Designing an antibody Fv against an NlpC/P60 family protein

How can an antibody grip a surface that is mostly comfortable in water? The site considered here, on an NlpC/P60 family protein from Paraburkholderia sp. BL18I3N2, mixes amides, histidines and opposite charges with a few aromatic rings, mainly on loops and a short helix. Burying such polar groups costs them their water, so a binder must offer well-placed partners in return.

Target sequence, possibly one domain of the protein: MIDRTRDAKDYGQSLMSAGFYEVNSAYLTKGDVVVIHPIANHPAGHMAMFDGQIWVSDFKQYHGFYPNQEYRTVQPPYKIYRHN

Starting Fv: VH: DVQLQESGPSLVKPSQTLSLTCSVTGDDITGGDLSWIRKFPGNRLEYMGYVDYDDHTTYNPSLKSRISITRDTSKNQYYLDLNSVTTEDTATYYCANGADEYWGQGTLVTVSA VL: DIVLTQSPATLSVTPGNSVSLSCRASQSIGNKLHWYQQKSHESPRLLIKFASESLSGIPSRFSGSGSGTDFTLSINSVETEDFGMYFCQQSKTLIFTFGGGTKLEIK

Folding the sequences together gives this model.
């Protein structure tokens, strides 16, 4: 595998193949997934899931789906996906 | 609730290294990020630098040769080292979480011969 | 560096009256401007983020407006607990910068 793992920015297609659909809702639900475009220090982008209260990736994200200060400063484009 | 607390010496001599600790309670810091900010006499605030969950750092260019920000996730602590201090480094030092929403109480550090 | 200029430096007001505090950026920062309050012997407290976004636990008498280079913090019907320092901060570029502050004091 070493580098066969797809970058987070590419997971939208896989999510839709697994029955997720893109949402624009003002409301979040448990299991919603965000896919965030890359930034300079994180060229793979970022992905997190809403657990009903906060966004979670490899760690809990207490400040929203942008996982660090660089992401919160740049605010790159993102898409949110939901499964029935 | 997350709480931040700065600790370290209140008096440092010129040319020495100022070393401060920010202790975090109420959550673990593995996925966190943290800023160090200082307030000079006269109410001027200066953003010193920042460390993220991947240990990437960003430093104020005015401090870049002197500043180091690190963390130890096993102790749930962040650290500030500022080398070669002068009296111009006298300030109240704050740590603040990655959204700068929660600040520690601040600790006054005086640099004096 | 992005310079933030706050005016006035000091604002004296009788409780019950409304005030506006100004922050001007040296270049356009979009909506990337945040307002903090710092009372004596306390740490800064975030009041408004992204120029106008409200925060839970902050009284509704605080509101923010503006974009680009000119920003305003408004306090409708000032209360005695509101006296203290107010700072603006830009987050357009890291490293962030702060304004010089406005002192709100009782008239």
């Amino acid at each position: 595998m070493i580098d066969r793992t797809r970058d987070a920015k590419d997971y939208g297609q896989s999510l839709m193949s697994a029955g997720f659909y893109e949402v624009n809702s003002a409301y979040l639900t448990k299991g919603d997934v965000v896919v965030i475009h890359p930034i300079a220090n994180h060229p793979a982008g970022h992905m997190a899931m809403f657990d009903g209260q906060i966004w979670v990736s490899d760690f809990k994200q207490y400040h929203g789906f942008y996982p660090n200060q660089e992401y919160r400063t740049v605010q790159p484009p993102y898409k949110i996906y939901r499964h029935n | 609730d997350v709480q931040l607390q700065e600790s370290g010496p209140s008096l440092v001599k010129p040319s020495q290294t100022l070393s401060l600790t920010c202790s975090v309670t109420g959550d673990d810091i593995t996925g966190g990020d943290l800023s160090w900010i200082r307030k000079f006499p006269g109410n001027r605030l200066e953003y010193m630098g920042y460390v993220d969950y991947d240990d990437h750092t960003t430093y104020n260019p005015s401090l870049k040769s002197r500043i180091s920000i690190t963390r130890d996730t096993s102790k749930n602590q962040y650290y500030l080292d500022l080398n070669s201090v002068t009296t111009e480094d006298t300030a109240t030092y704050y740590c603040a979480n990655g959204a700068d929403e929660y600040w520690g109480q601040g600790t006054l550090v005086t640099v004096s011969a | 560096d992005i310079v933030l200029t706050q005016s006035p430096a000091t604002l004296s007001v009788t409780p019950g009256n409304s005030v506006s505090l100004s922050c001007r950026a040296s270049q356009s920062i979009g909506n990337k401007l945040h307002w903090y309050q710092q009372k004596s012997h306390e740490s800064p407290r975030l009041l408004i983020k992204f120029a106008s976004e409200s925060l839970s636990g902050i009284p509704s008498r605080f509101s923010g407006s503006g974009s680009g280079t000119d920003f305003t913090l408004s306090i409708n019907s000032v209360e005695t607990e509101d006296f203290g320092m107010y700072f603006c901060q830009q987050s357009k570029t890291l490293i962030f910068t702060f304004g010089g502050g406005t002192k709100l004091e009782i008239k």

All structures and binding outcomes here are computed, and none has been tested by experiment. Binder residues carry H: for the heavy chain or L: for the light chain, target residues carry no prefix, and numbering is sequential along each chain. Each step alters the reference, meaning the best design so far. The first reference is the starting Fv, which the modelling cannot place reliably on the target.

1. Problem: Do H:T58V, H:A99G and L:F96Y compromise predicted binding relative to the reference? Solution: No, they roughly match it. They replace a hydroxyl with a methyl in CDR-H2, remove a methyl from CDR-H3 and add a hydroxyl in CDR-L3. Neither design has a dependable pose, so no contacts can be compared, and the reference stays.

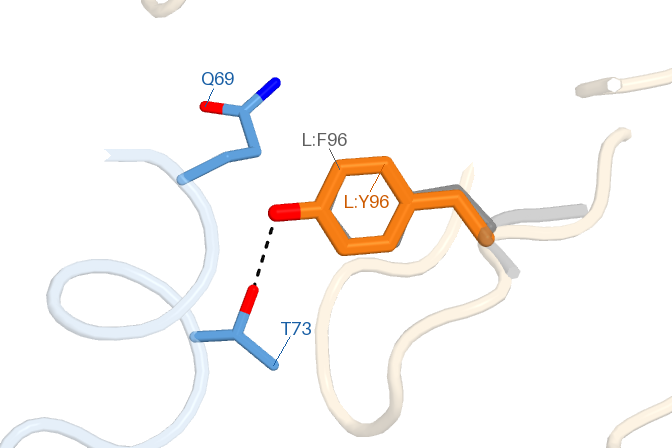
L:F96Y with target Q69 and T73; close-ups show the old side chain in gray, the new one in orange and target residues in blue. Each close-up shows one of several predicted models, with close polar atoms joined by dashes; the text follows the consensus of the predictions, so the two can differ.

2. Problem: Might the variant with H:D33Q, H:N97T and L:F50H be expected to bind more poorly? Solution: Yes, poorer binding is expected. CDR-H1 loses a negative charge, CDR-H3 trades an amide for a branched alcohol, and CDR-L2 gets a more polar ring. With the pose still unsettled, contacts cannot explain the decline, and all three are dropped.

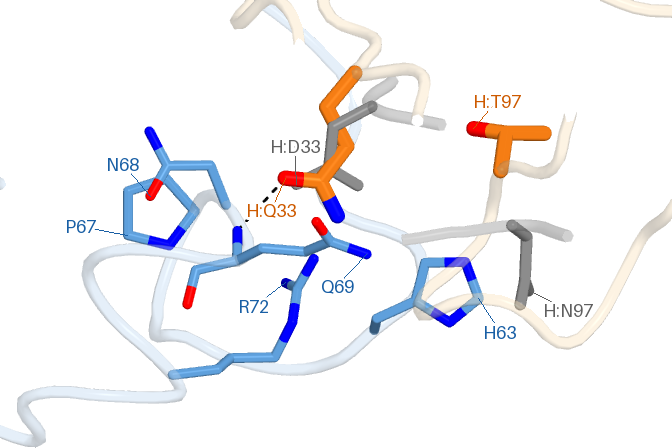
H:D33Q and H:N97T with target H63, P67, N68, Q69 and R72.

3. Problem: Indicate whether H:D100E raises, lowers or preserves predicted binding. Solution: It approximately preserves it. This CDR-H3 substitution keeps the charge and extends its reach by a methylene, but no convincing binding mode emerges. The reference is unchanged.

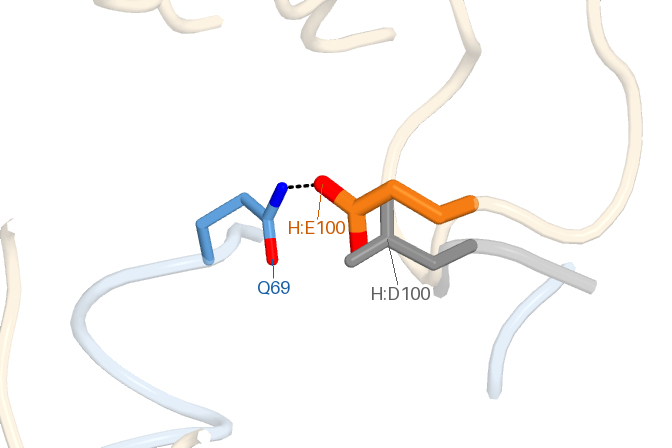
H:D100E with target Q69.

4. Problem: Does H:D33F compromise predicted binding? Solution: Yes, it does. A small carboxylate in CDR-H1 becomes a large hydrophobic ring. No reliable contacts are available to show why this hurts, though it hints that the position suits an acid better than nonpolar bulk. H:D33 stays.

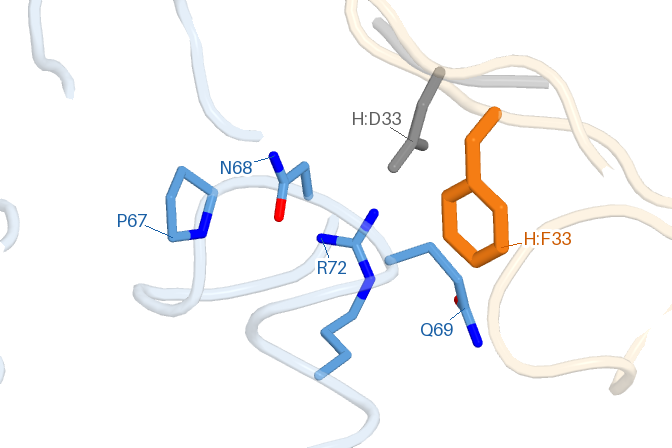
H:D33F with target P67, N68, Q69 and R72.

5. Problem: Might H:Y50R, L:S91G and L:L94S together be expected to weaken binding? Solution: Yes, weaker binding is expected. A CDR-H2 aromatic becomes a flexible cation, while two CDR-L3 side chains shrink. The placement remains uncertain and the cause cannot be traced, so none is kept.

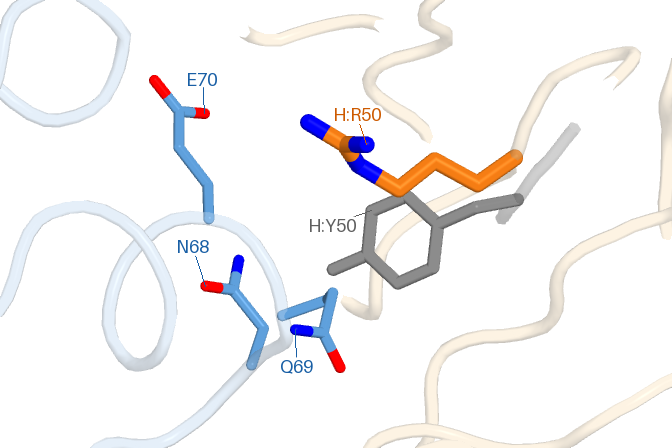
H:Y50R with target N68, Q69 and E70.

6. Problem: Indicate whether H:H56Y, H:G98D and L:K32R raise, lower or preserve predicted binding. Solution: They raise it greatly, and a credible pose appears. In CDR-H2, H:Y56 rests against N41 and H42. In CDR-H3, H:D98 forms a salt bridge with R72 and lies against H63, to which it also makes a backbone hydrogen bond. In CDR-L1, L:R32 hydrogen-bonds to the T73 backbone and to Q75, against which it also packs. A broad ring, an acid facing a cation and a multiple hydrogen-bond donor all plausibly suit this surface, but their shares of the gain cannot be separated. The variant becomes the reference.

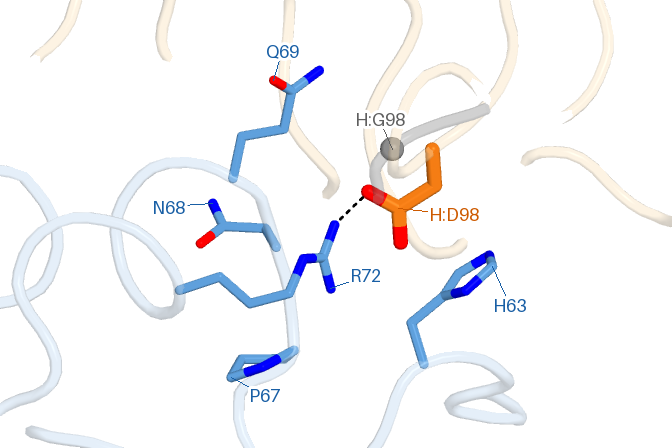
H:G98D with target H63, P67, N68, Q69 and R72.

7. Problem: Does H:T30R compromise predicted binding? Solution: No, it is an improvement. This CDR-H1 position only grazes F59, whether it holds threonine or arginine. The difference appears nearby, where H:D33 gains a salt bridge with R72, so the benefit may be indirect, perhaps through the positioning of the loop. H:R30 joins the reference.

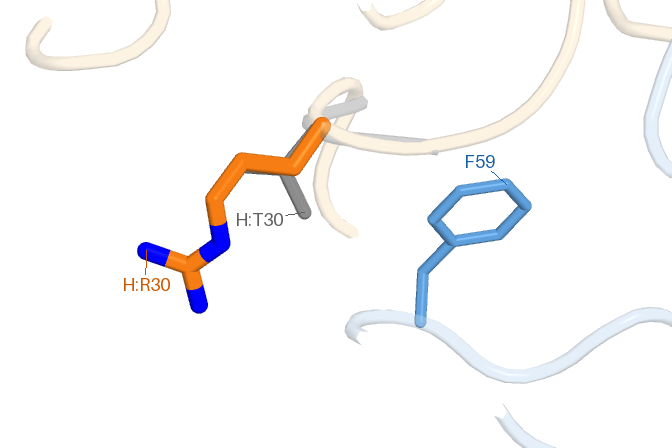
H:T30R with target F59.

8. Problem: Might the H:E101D variant be expected to bind more poorly? Solution: Yes, poorer binding is expected. The shorter CDR-H3 acid still hydrogen-bonds to H63, but the bridge between H:D33 and R72 disappears. Reaching H63 with less side chain may pull the interface out of register. H:E101 stays.

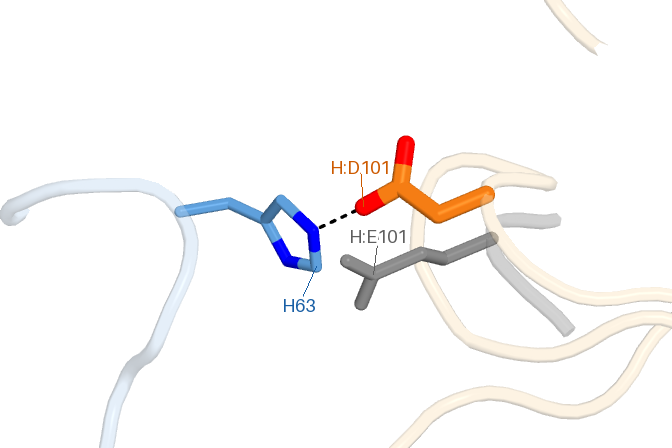
H:E101D with target H63.

9. Problem: Indicate whether H:G32H raises, lowers or preserves predicted binding. Solution: It lowers it sharply. The CDR-H1 glycine brushes F59, P67 and N68, whereas histidine packs against Y62. H:D52 gains contact with N68, but H:D54 loses its hydrogen bond to H42, H:D98 its bridge to R72 and H:A99 its packing on H63. Glycine probably permits a close approach or a loop shape that a side chain disturbs. It is retained.

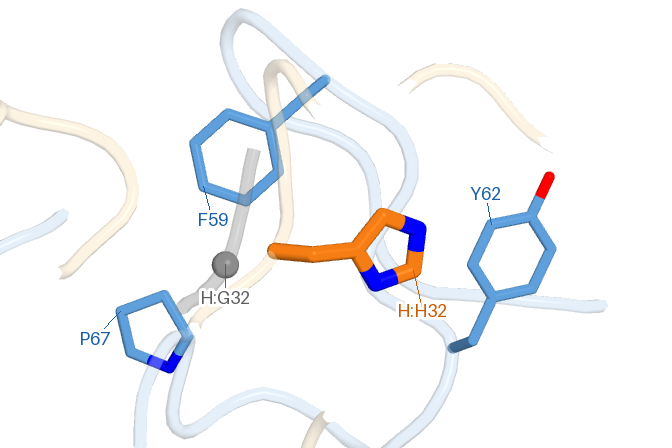
H:G32H with target F59, Y62 and P67.

10. Problem: Does H:A99E compromise predicted binding? Solution: Yes, it does. The CDR-H3 alanine lies against H63. Glutamate keeps that contact and also packs and pairs with R72, while H:T58 gains a hydrogen bond to N41. However, H:D33 loses its R72 bridge and its packing on Q69, and H:E101 loses its hydrogen bond to H63. The extra acid seems to compete for an arginine that already has partners, and it is not kept.

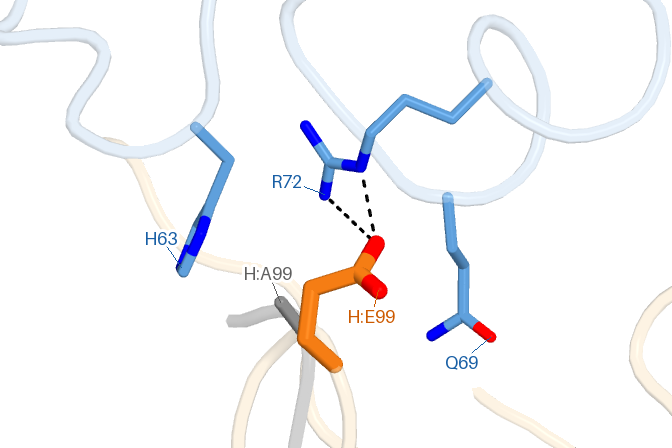
H:A99E with target H63, Q69 and R72.

11. Problem: Might L:F96Y alone be expected to weaken binding? Solution: Yes, much weaker binding is expected. Both CDR-L3 rings pack against Q69, and tyrosine adds a hydrogen bond to T73, but H:E101 no longer bonds to H63. Accommodating the hydroxyl may shift the Fv, although the contacts only partly explain so large a drop. The neutral result in step 1 came with other substitutions and no settled interface to disturb. L:F96 stays.

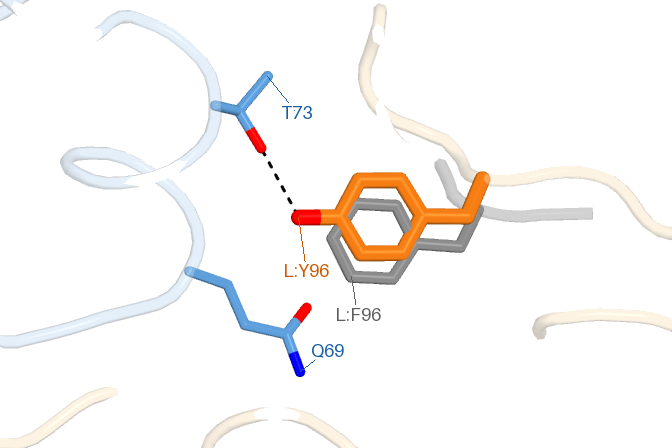
L:F96Y with target Q69 and T73.

12. Problem: Indicate whether combining H:G32H, H:A99E and L:F96Y raises, lowers or preserves predicted binding. Solution: It lowers it greatly. H:H32 only skims Y62, H:E99 leaves H63 for R72, and L:Y96 again bonds to T73. The hydrogen bonds from H:S35 to Q69 and from H:E101 to H63 are lost. This time H:D98 gives up its R72 bridge, again suggesting competition among acids. These individually unfavorable substitutions do not rescue one another, and the reference stands.

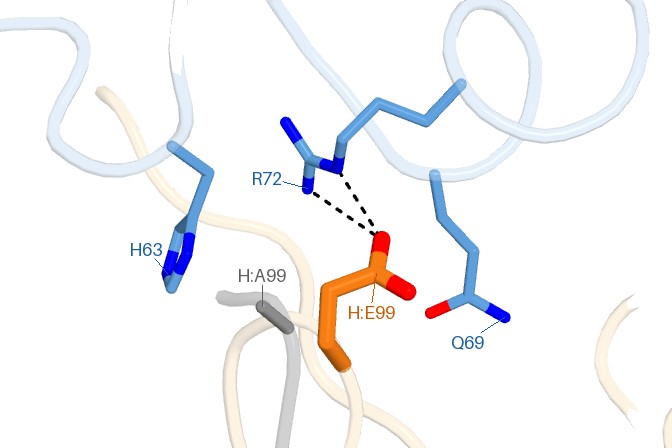
H:A99E with target H63, Q69 and R72.

13. Problem: Do H:G32H, H:Y56S and H:D98L compromise predicted binding? Solution: Yes, severely. H:H32 finds no lasting contact, the small H:S56 keeps N41 but loses H42, and H:L98, unable to pair with R72, merely brushes Q69. CDR-H2 gains hydrogen bonds to N41 and packing on N68, but H:S35 and H:Y50 let go of Q69, and H:E101 of H63. Since H:G32H is very costly by itself, the cost of the other two remains unknown. All are discarded.

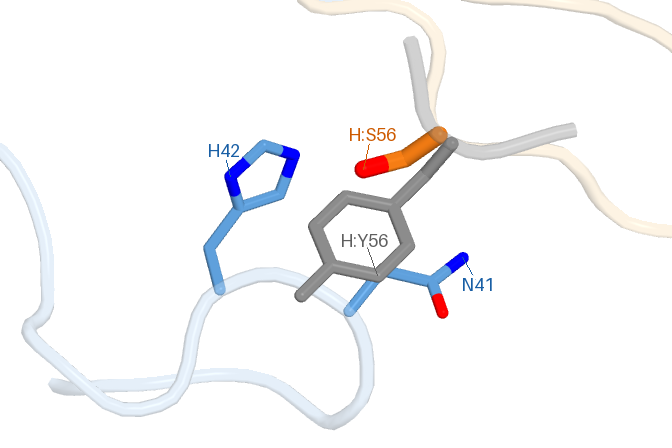
H:Y56S with target N41 and H42.

14. Problem: Might the variant with H:D27Y, H:Y53I and H:D54S be expected to bind more poorly? Solution: Yes, far poorer binding is expected, and the pose becomes unreliable. In the reference, H:D27 in CDR-H1 hardly reaches Y62. In CDR-H2, by contrast, H:Y53 packs against H42, F59, P67 and N68 and hydrogen-bonds to H42, which H:D54 also touches and bonds to. Losing that ring and carboxylate is the likelier cause, though neither is tested alone. The reference stays.

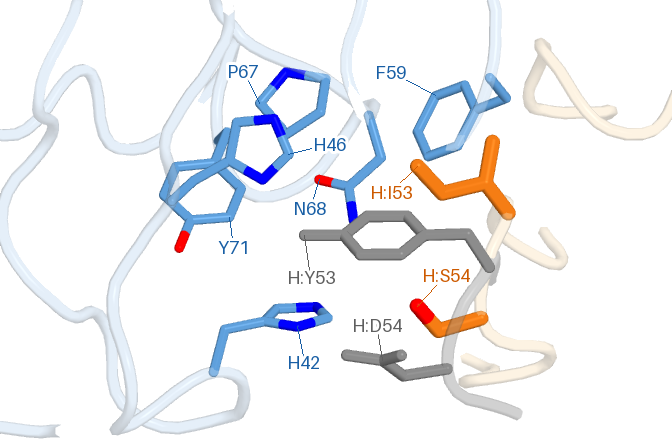
H:Y53I and H:D54S with target H42, H46, F59, P67, N68 and Y71.

15. Problem: Indicate whether H:R30K, H:T57V and H:D98E raise, lower or preserve predicted binding. Solution: They lower it greatly. H:K30 loses the faint contact with F59, H:V57 in CDR-H2 grazes N41 just as threonine does, and H:E98 keeps the R72 bridge while adding packing on H63 and R72. These contacts do not explain the decline. Even with every charge conserved, the set fares badly and is dropped.

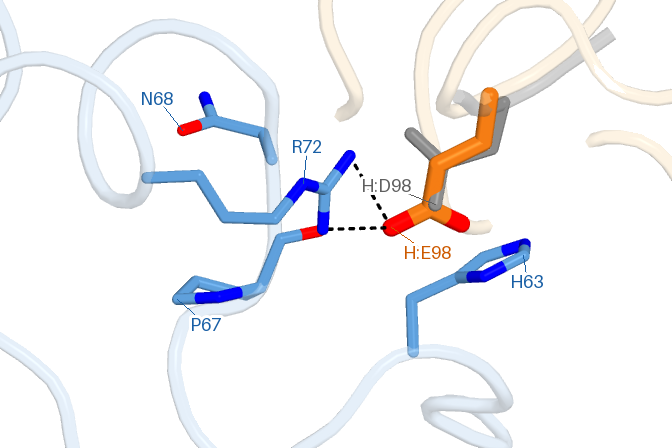
H:D98E with target H63, P67, N68 and R72.

16. Problem: Does H:D33N compromise predicted binding? Solution: Yes, it does. Aspartate packs against N68 and Q69, hydrogen-bonds to the Q69 backbone and pairs with R72. Asparagine keeps only the N68 packing and bonds to the P67 backbone instead. H:Y53 and H:D54 also lose their hydrogen bonds to H42, and relief of the like-charge approach between H:D52 and E70 does not compensate. Because the amide is nearly the same size as the acid, the carboxylate itself appears to matter, consistent with steps 2 and 4. H:D33 stays.

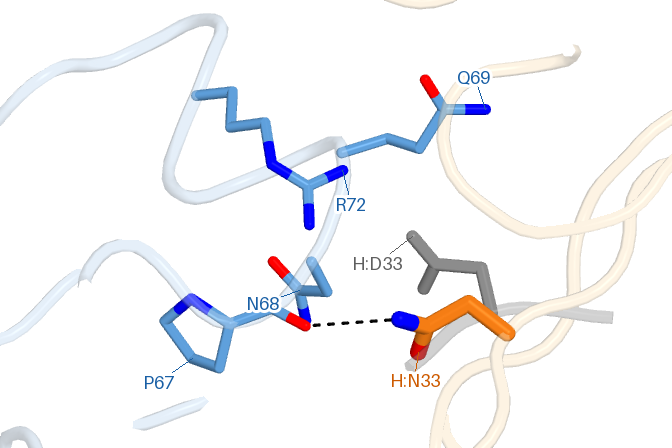
H:D33N with target P67, N68, Q69 and R72.

17. Problem: Might H:G32N, H:Y56I and L:L94M together be expected to weaken binding? Solution: Yes, much weaker binding is expected. H:N32 makes no stable contact, and H:I56, like serine earlier, holds N41 but not H42. In CDR-L3, leucine sits against Q69, E70 and T73, whereas the more flexible methionine only skims Q69 and T73. The H:D33 bridge to R72 and the H:Y50 packing on Q69 also vanish. The fit seems to loosen in several places, with no single substitution provably responsible, and none is kept.

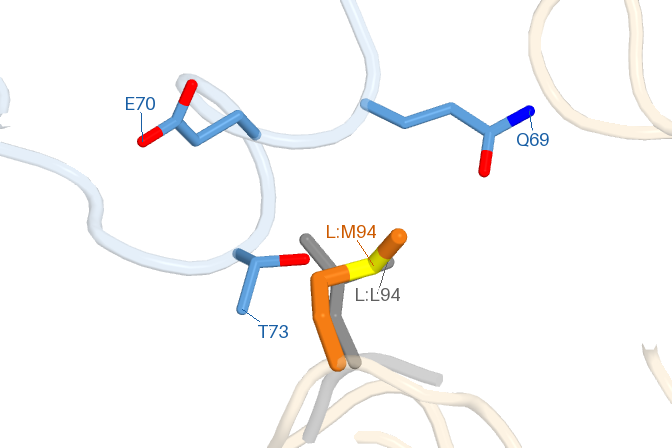
L:L94M with target Q69, E70 and T73.

18. Problem: Indicate whether H:Y53L, H:T58E and L:L94F raise, lower or preserve predicted binding. Solution: They lower it sharply, leaving no trustworthy pose. Leucine lacks the flat ring and hydroxyl with which H:Y53 engages the H42 patch, glutamate adds charge where H:T58 just brushes N41, and phenylalanine may crowd the helix where L:L94 fits. As in step 14, the pose dissolves when H:Y53 turns aliphatic, which is suggestive but not isolated. The reference stands.

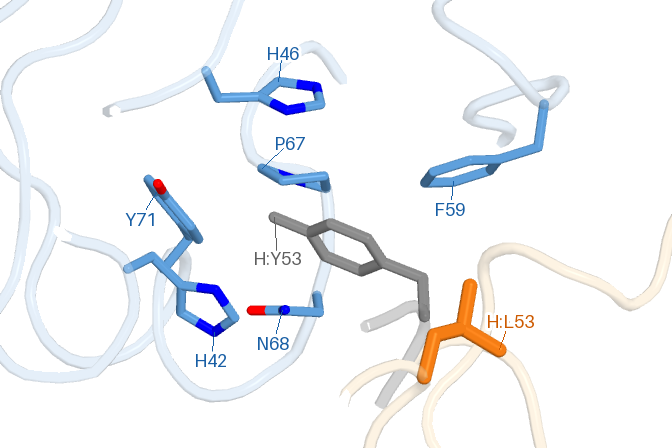
H:Y53L with target H42, H46, F59, P67, N68 and Y71.

The best design overall is the reference from step 7, carrying H:T30R, H:H56Y, H:G98D and L:K32R. It is predicted to bind far better than the starting Fv, with moderate confidence in the modelled interface.

Final Fv: VH: DVQLQESGPSLVKPSQTLSLTCSVTGDDIRGGDLSWIRKFPGNRLEYMGYVDYDDYTTYNPSLKSRISITRDTSKNQYYLDLNSVTTEDTATYYCANDADEYWGQGTLVTVSA VL: DIVLTQSPATLSVTPGNSVSLSCRASQSIGNRLHWYQQKSHESPRLLIKFASESLSGIPSRFSGSGSGTDFTLSINSVETEDFGMYFCQQSKTLIFTFGGGTKLEIK

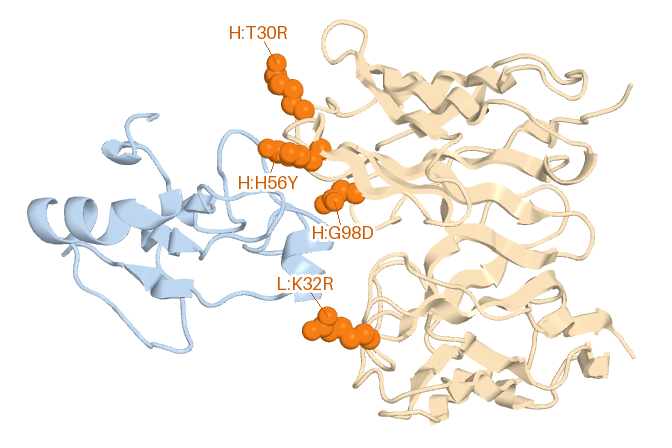
The whole final complex, with the target in pale blue, the binder in pale orange and side chains that differ from the start as orange spheres.

What does this target want from a binder? The predictions favor aspartates at H:33 and H:98 to share R72, with alanine at H:99 and glutamate at H:101 beside H63. Around N41 and H42 they favor tyrosines at H:53 and H:56 and aspartates at H:52 and H:54, with H:Y53 also covering F59, P67 and N68. Q69 is cradled by hydrogen bonds from H:S35 and framework H:Y47 and by packing from H:Y50, L:L94 and L:F96. Arginine at L:32 bonds to Q75 and the backbone of R72 and T73, while arginine at H:30 seems to help indirectly. The evidence is firmest at H:30, H:32, H:33, H:99, H:101 and L:96, which are varied singly.

The predictions disfavor replacing H:G32 with a larger residue, neutralizing H:D33, shortening H:E101, crowding R72 with another acid at H:99, or adding a hydroxyl to L:F96. Less directly, they argue against giving up the CDR-H2 rings or reshaping L:L94. On this polar site, a new hydrogen bond or salt bridge is unlikely to help if it displaces those already in place.